Substitutions in a minibinder against ComFB

The target is competence protein ComFB from Pectinatus.

Target sequence: MAIQVKNCMEDFVIDLVKQVIKSYPDICTCDQCINDIVTWSLNHLPARYVNTNIGDAYTRLDIYKQEHYTDIIKIVVQAVEVVSKNPHHTKKDKQE

Starting binder: QSAAVRRASATAHRRLMEPRDRLGFSEAEVDELVRRATEQLEENGNLFAFMEFVRSVFRLADQ

Here is the predicted structure of the unmutated complex.
């Protein structure tokens, strides 16, 4: 089976979260908290499904339009603030 | 238009022509993609976003 559909927003949001958290030196950045931030962000953004490389490239060009990029940043910032105020507290790495 | 835009556009063209076979792009498709990206750069002036777009498409060839 050669299904090749993917959501472009996934790797874009992951990279953006990694950049945005640098502005928050006092929040938890463990793997689970980062996953929570990425998950919250993706669930509050429209998916961008693509199935060709050229379609993917044009979708990325559209994402980098200033109005779309600004909207995505706002959602990621909200995700950081929501997660950091109410950590999921799944940092079970501290419970061993 | 500006020298910075022309240099950025030329860099984008070179960066995307190199992996085009792996991406399945024709030469004409790379030309048009760079033209459209350059128009967007001219409209918003955001050179950082332009170069991030180029990098993100270039990295598609590595997937």
């Amino acid at each position: 089976m050669a299904i090749q559909v993917k959501n472009c927003m996934e790797d874009f949001v992951i990279d953006l979260v990694k950049q945005v958290i640098k502005s928050y030196p006092d929040i938890c950045t463990c793997d689970q908290c980062i996953n929570d931030i990425v998950t919250w962000s993706l669930n509050h953004l429209p998916a961008r499904y693509v199935n060709t490389n050229i379609g993917d490239a044009y979708t990325r060009l559209d994402i980098y339009k200033q109005e779309h990029y600004t909207d995505i940043i706002k959602i990621v910032v909200q995700a950081v603030e929501v997660v950091s105020k109410n950590p999921h507290h799944t940092k079970k790495d501290k419970q061993e | 238009q500006s020298a910075a835009v022309r240099r950025a556009s030329a860099t984008a063209h070179r960066r995307l022509m190199e992996p085009r076979d792996r991406l399945g792009f024709s030469e004409a498709e790379v030309d048009e993609l760079v033209r459209r990206a350059t128009e967007q750069l001219e409209e918003n002036g955001n050179l950082f976003a332009f170069m991030e777009f180029v990098r993100s498409v270039f990295r598609l060839a590595d997937q």

All structures and binding effects described here are computed predictions rather than measurements.

The first candidate is N44Q/F58R, and the prediction is a gain in binding over the starting design. On binder helix 2, N44 only grazes target Y64 and Q66, whereas the longer glutamine hydrogen-bonds to both backbones and rests against target K65 and Q66. Position 58, on helix 3, makes no lasting contact with either side chain, so Q44 is the likelier contributor, though it is not tested alone. This candidate becomes the parent, the design on which further substitutions are made and judged.

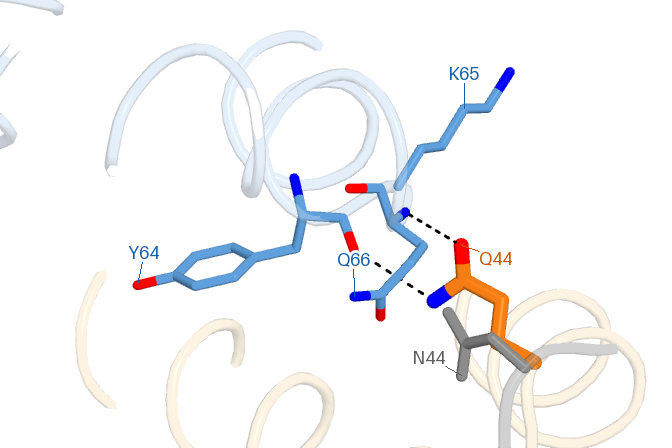
N44Q beside target Y64, K65 and Q66, with the old side chain gray, the new one orange and target residues blue. Each close-up shows one of several predicted models, with close polar atoms joined by dashes; the discussion ignores those that don't recur across predictions.

After Q40L/Q44N, modelled binding falls relative to the parent. Leucine at 40, on helix 2, still lies against target L61 and K65 but has no amide to hydrogen-bond to the L61 backbone. Shortening residue 44 gives up its backbone bonds too, so the loss plausibly reflects fewer polar anchors along this helix.

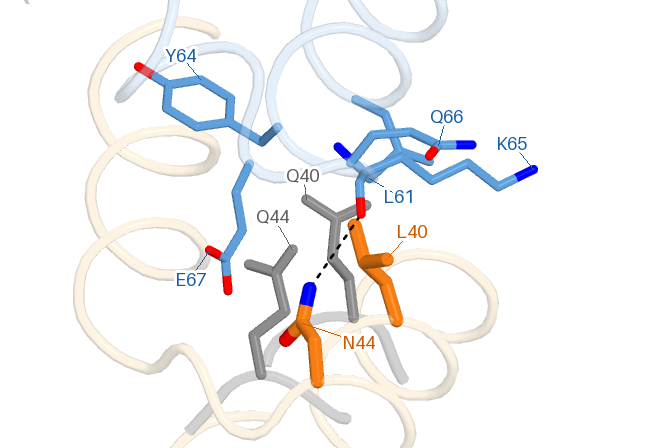
Q40L/Q44N with target L61, Y64, K65, Q66 and E67.

R22K/Q40M is predicted to bind more loosely than the parent. Residue 22, on helix 1, only brushes target N53 either way. M40 adds target Y64 to its neighbours but drops the hydrogen bond to the target L61 backbone. Binder A37 also loses L61, and binder Q44 loses its bond to the Y64 backbone. These losses may outweigh the added packing.

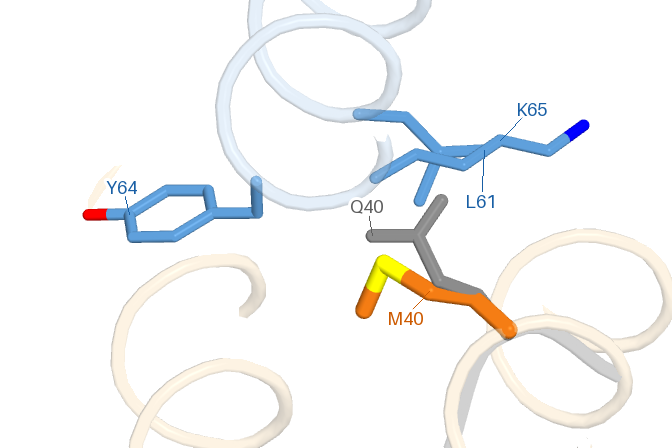
Q40M with target L61, Y64 and K65.

F53W/S56K, both on helix 3, is computed to be a roughly neutral change. Tryptophan keeps the phenylalanine's contacts with target R60, L61 and Y64 and adds a hydrogen bond to the target A57 backbone. K56 replaces a scarcely engaged serine and forms a salt bridge with target D15, but brings its positive charge near target R60. Attraction and repulsion may offset each other, and the parent stays.

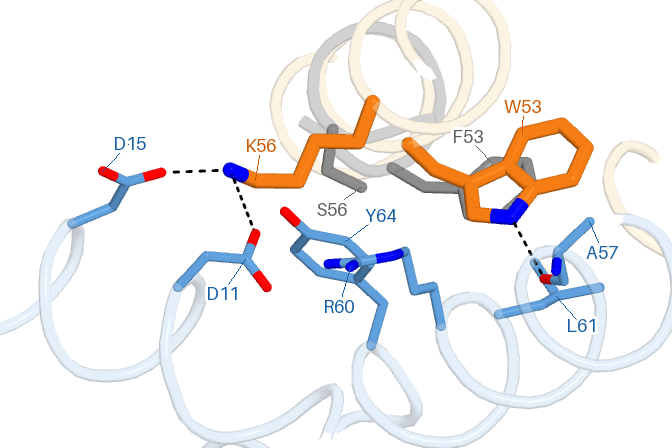
F53W/S56K with target D11, D15, A57, R60, L61 and Y64.

When N46L/S56E is introduced, the predicted complex is far weaker. No reliable binding arrangement emerges, so only the old contacts can guide us. In the parent, loop residue N46 has no persistent partner, and S56 sits just within reach of target R60 and Y64. A glutamate there might be repelled by target D15, which lysine could reach, but that is conjecture.

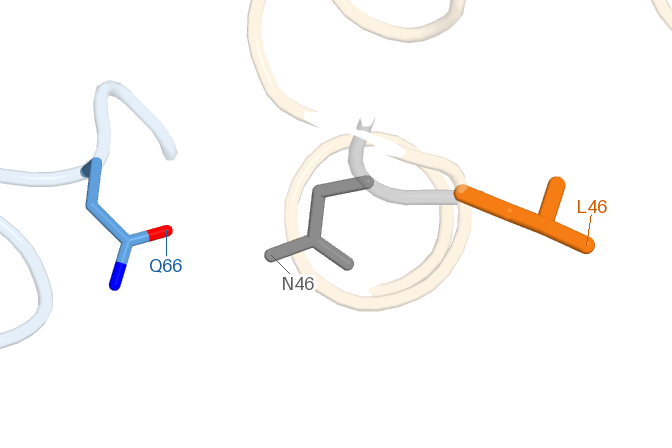
N46L laid onto the parent's pose, near target Q66.

Following L33Q/F48R, the binder is expected to bind far more weakly, and it cannot be placed with confidence. L33 on helix 2 normally lies against target A57 and Y58, a hydrophobic patch that would poorly repay stripping water from a glutamine. F48 on helix 3 only skims target Y69, although a charge there could disturb the binder's own packing. Either substitution could be responsible.

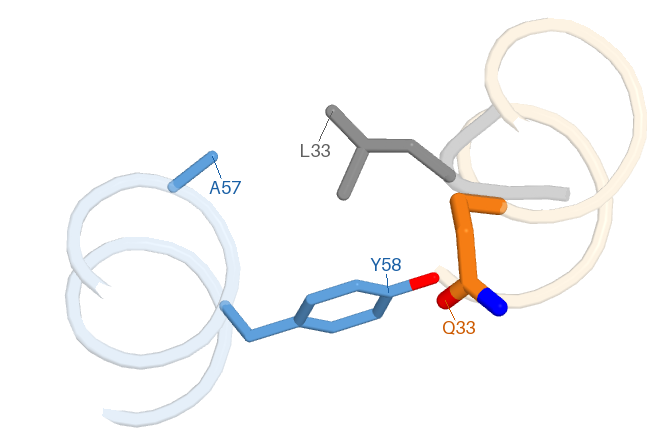
L33Q laid onto the parent's pose, with target A57 and Y58.

For E32A/L60I, the predicted result is parity with the parent. Residue 32 on helix 2 stays at the fringe of target Y58. On helix 3, isoleucine keeps the leucine's contact with target D56 and adds target N53 and R60, while binder S56 gains a hydrogen bond to that arginine. The extra contacts bring no evident benefit, and neither substitution is kept.

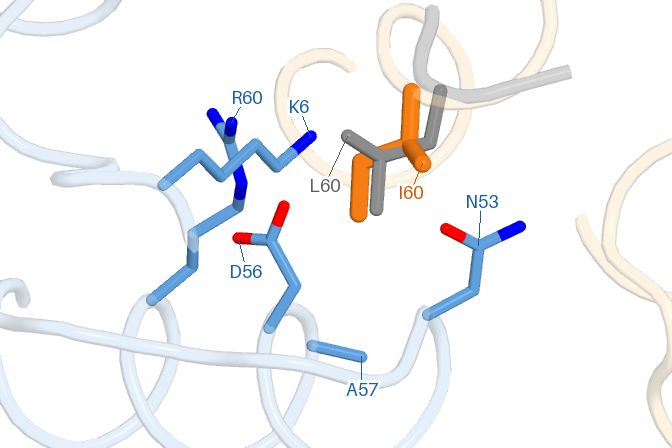
L60I with target K6, N53, D56, A57 and R60.

Modelled binding drops sharply after R36Y/A37R. On helix 2, R36 lies against target Y58, and tyrosine trades that contact for target L61. The arginine replacing little A37 reaches target L61 and Y64, while binder Q40 loses its packing against L61 and binder Q44 its bond to the Y64 backbone. This looks like crowding around L61, perhaps compounded by the lost contact with Y58.

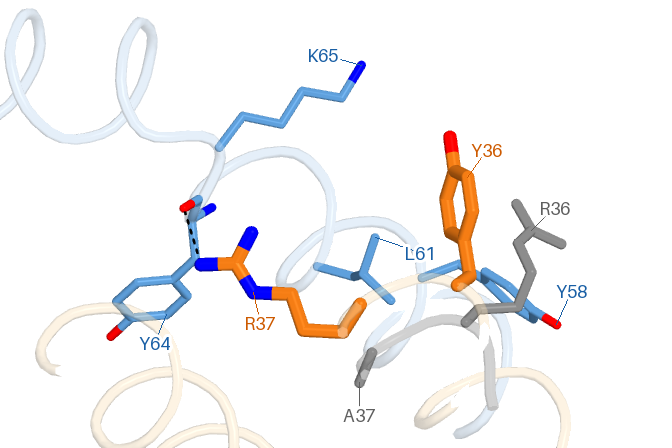
R36Y/A37R with target Y58, L61, Y64 and K65.

F25E/F53I is predicted to be a much looser binder than the parent, with no dependable position on the target. Two aromatic rings go at once: F25, in a loop, covers target N53 and I54, and F53 sits among target R60, L61 and Y64. A carboxylate is a poor partner for I54, which makes F25E a reasonable suspect, but the two effects cannot be separated.

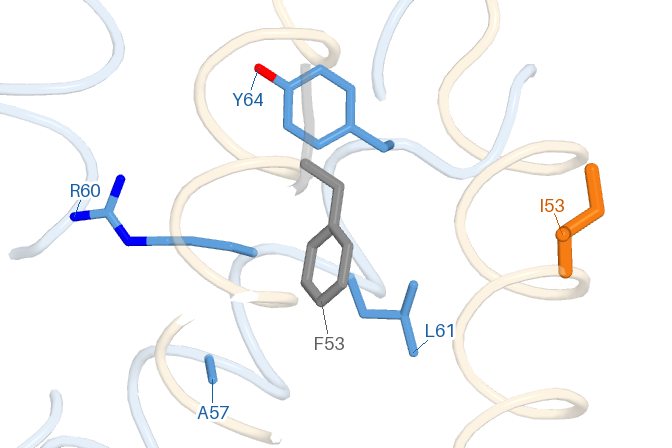
F53I laid onto the parent's pose, with target A57, R60, L61 and Y64.

A37R/E52R is computed to be a far worse binder, and its placement is uncertain. In the parent, A37 touches target L61, and E52 on helix 3 lies along target Y64. Both candidates carrying A37R fare very badly, which suggests little room for a long, charged side chain there, although the charge reversal at 52 may also contribute.

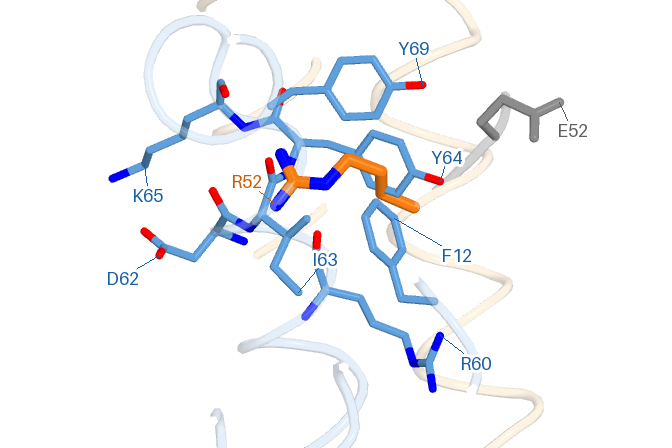
E52R laid onto the parent's pose, with target residues including F12, R60, Y64 and Y69.

With Q40H/L60M, the modelled complex is weaker. Histidine stays against target L61 and K65 but lacks the bond to the L61 backbone, and binder Q44 loses both its bond to target Y64 and its packing with target K65 and Q66. M60 gains much the same contacts as isoleucine did in a neutral candidate, so the disturbance on helix 2 seems the likelier cause.

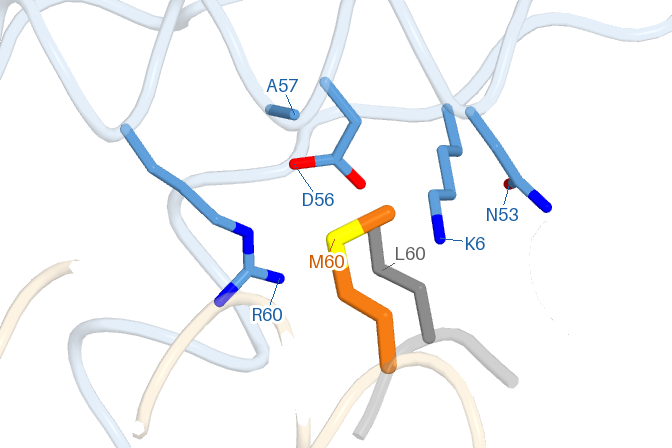
L60M with target K6, N53, D56, A57 and R60.

Following S56F/L60Y, predicted binding is much weaker. Locally the rings look accommodated: F56 leans on target R60, and Y60 contacts target N53 and D56, hydrogen-bonding to the latter. The binder's terminal Q63 does lose its hydrogen bond to target K6. Two bulky residues a turn apart may strain the fit of helix 3, but the contacts do not explain so large a loss.

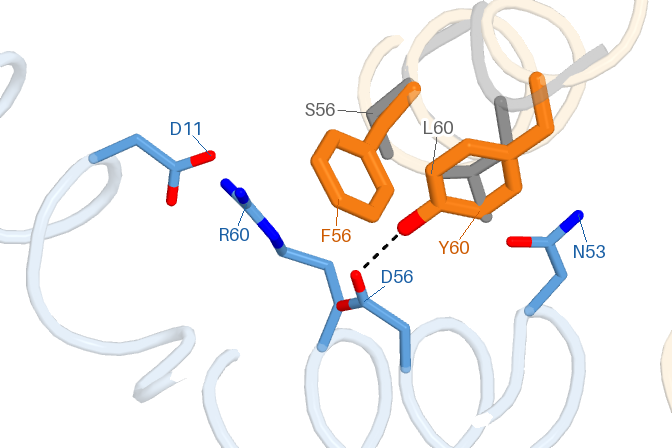
S56F/L60Y with target D11, N53, D56 and R60, the parent laid onto the new pose.

For F48T/L60N, the prediction is a loss relative to the parent. T48 gives up a marginal contact with target Y69. N60 hydrogen-bonds to target K6, D56 and R60, but the bonds from binder Q63 to target K6 and from binder Q44 to target Y64 disappear. New hydrogen bonds must compete with water, and may not repay the loss of leucine's nonpolar surface.

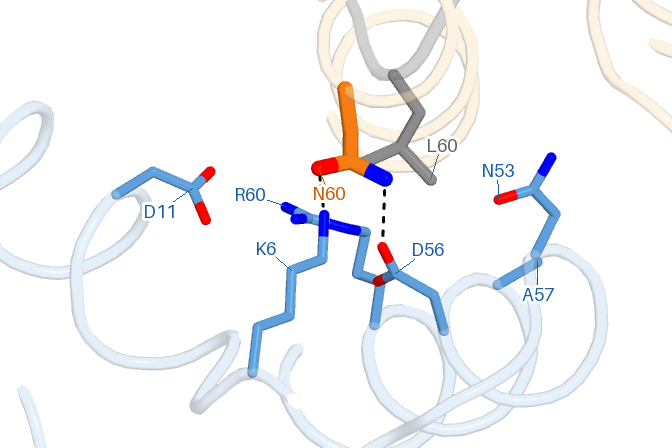
L60N with target K6, D11, N53, D56, A57 and R60.

After Q40M/A49L, modelled binding rises above that of the parent. On helix 3, A49 hardly reaches target Y64, whereas leucine extends to target Q66 and Y69. M40 again exchanges a backbone hydrogen bond for broader packing across target L61, Y64 and K65, and binder S56 now engages target R60 and Y64. Since Q40M fared worse alongside R22K, the added hydrophobic reach of L49 probably drives the gain, though no candidate isolates it. Both substitutions are carried into the new parent.

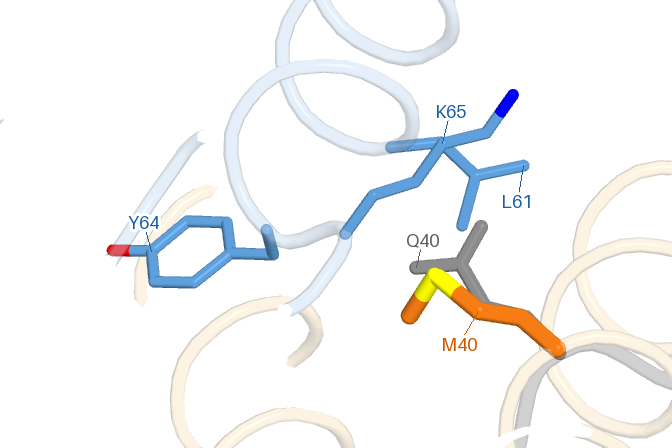
Q40M beside target L61, Y64 and K65.

Q44E/F53V is predicted to be on par with this parent. Glutamate preserves the glutamine's contacts with target K65 and Q66, including the Q66 backbone bond. Valine still touches target R60, L61 and Y64, while binder L33 picks up target I54 and binder V57 picks up target R60. Such adjustments may compensate for the missing ring, which appears dispensable in this setting. The parent is retained.

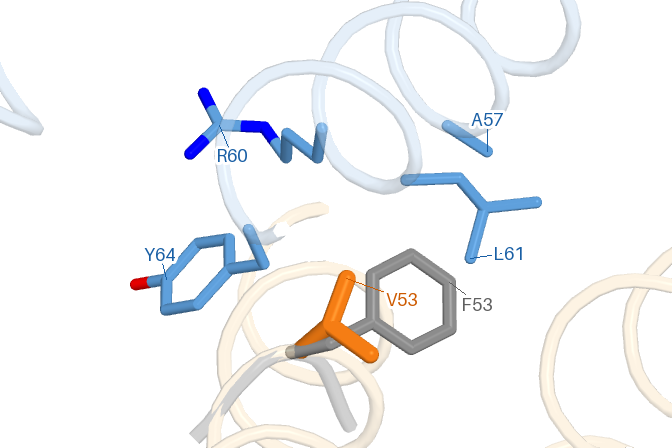
F53V with target A57, R60, L61 and Y64.

F53M/V57Y is computed to be a far poorer binder. Methionine keeps target L61 and Y64 but loses target R60. One turn along helix 3, tyrosine keeps the valine's contact with target A57, hydrogen-bonds to its backbone and reaches R60, while binder Q63 loses a bond to target D11. Given the tolerance for tryptophan and valine at 53, excess bulk at 57 is a plausible cause, though the contacts alone do not show it.

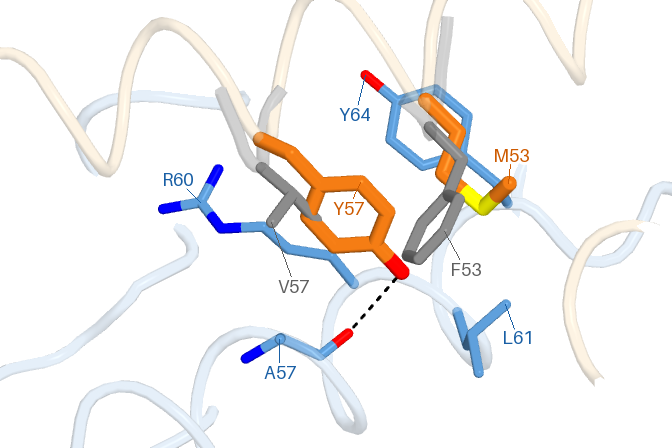
F53M/V57Y with target A57, R60, L61 and Y64.

When Q1M/A4R is introduced, the predicted strength of the complex is essentially unchanged. These residues, at the binder's N terminus and early in helix 1, make no sustained contact with the target before or after, which fits the result. Neither is kept.

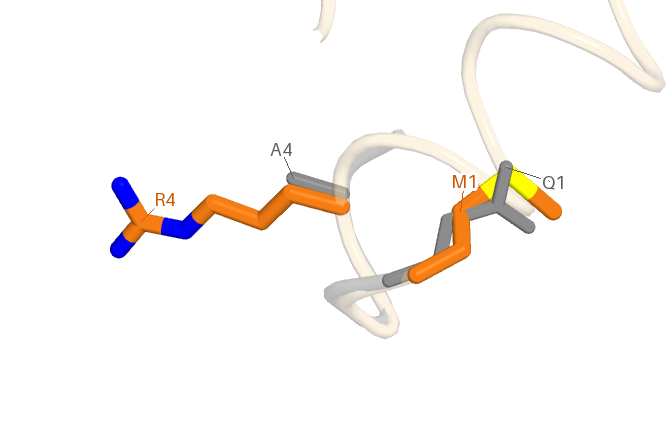
Q1M/A4R, with no target residue close enough to be drawn.

Following R22S/M40L, the binder is expected to bind about as strongly as before. Residue 22 remains at the edge of target N53. L40 holds target L61 and K65 but lets go of target Y64, which instead meets binder L49 and regains its backbone bond from binder Q44. The contacts seem to be redistributed at little cost, and the parent stands.

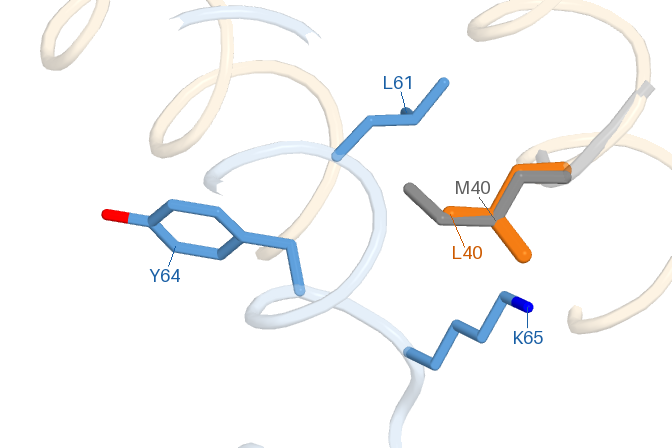
M40L with target L61, Y64 and K65.

The best design overall carries Q40M/N44Q/A49L/F58R. It is predicted to bind far better than the starting binder, and its interface is modelled with confidence.

Final binder: QSAAVRRASATAHRRLMEPRDRLGFSEAEVDELVRRATEMLEEQGNLFLFMEFVRSVRRLADQ

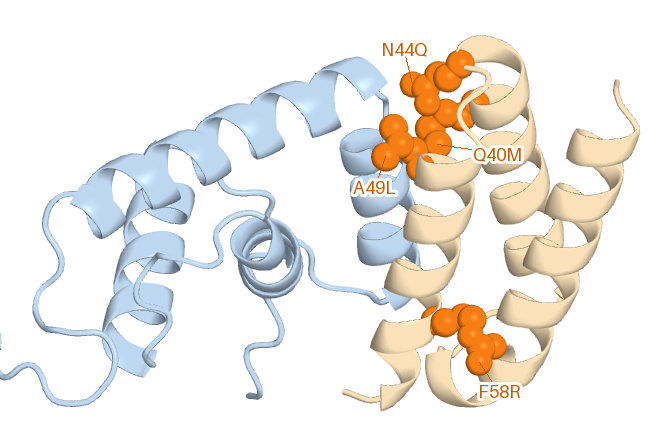
The whole final complex, with the target pale blue, the binder pale orange and the side chains that differ from the start as orange spheres.

The predictions favor a binder that lays helices 2 and 3 over the target's stretch from N53 to Y69, covering its nonpolar side chains. Binder F25 covers target I54, binder L33 and R36 meet target Y58, and binder V57 meets target A57. Binder position 53 sits among target R60, L61 and Y64, where phenylalanine, tryptophan and valine all appear workable, although the candidates with isoleucine or methionine do badly alongside their partner substitutions.

The predicted gains come with longer side chains facing target K65 to Y69: a glutamine at binder 44 that reaches the Q66 backbone, with glutamate apparently tolerated, and a leucine at binder 49 against Q66 and Y69. With L49 present, methionine or leucine serves at 40; without it, every candidate replacing Q40 is worse. At the polar edge, binder R59 pairs with target D15, binder S56 hydrogen-bonds to target R60, and binder Q63 to target K6 and D11.

Because the substitutions come in pairs, the cautions are inferences. The predictions favor keeping binder 37 small, 57 compact and 60 a leucine or isoleucine, and they disfavor polar replacements at 25 and 33 and aromatic rings at both 56 and 60. Added contacts alone are a poor guide on this surface, since several candidates gain hydrogen bonds and still lose predicted affinity.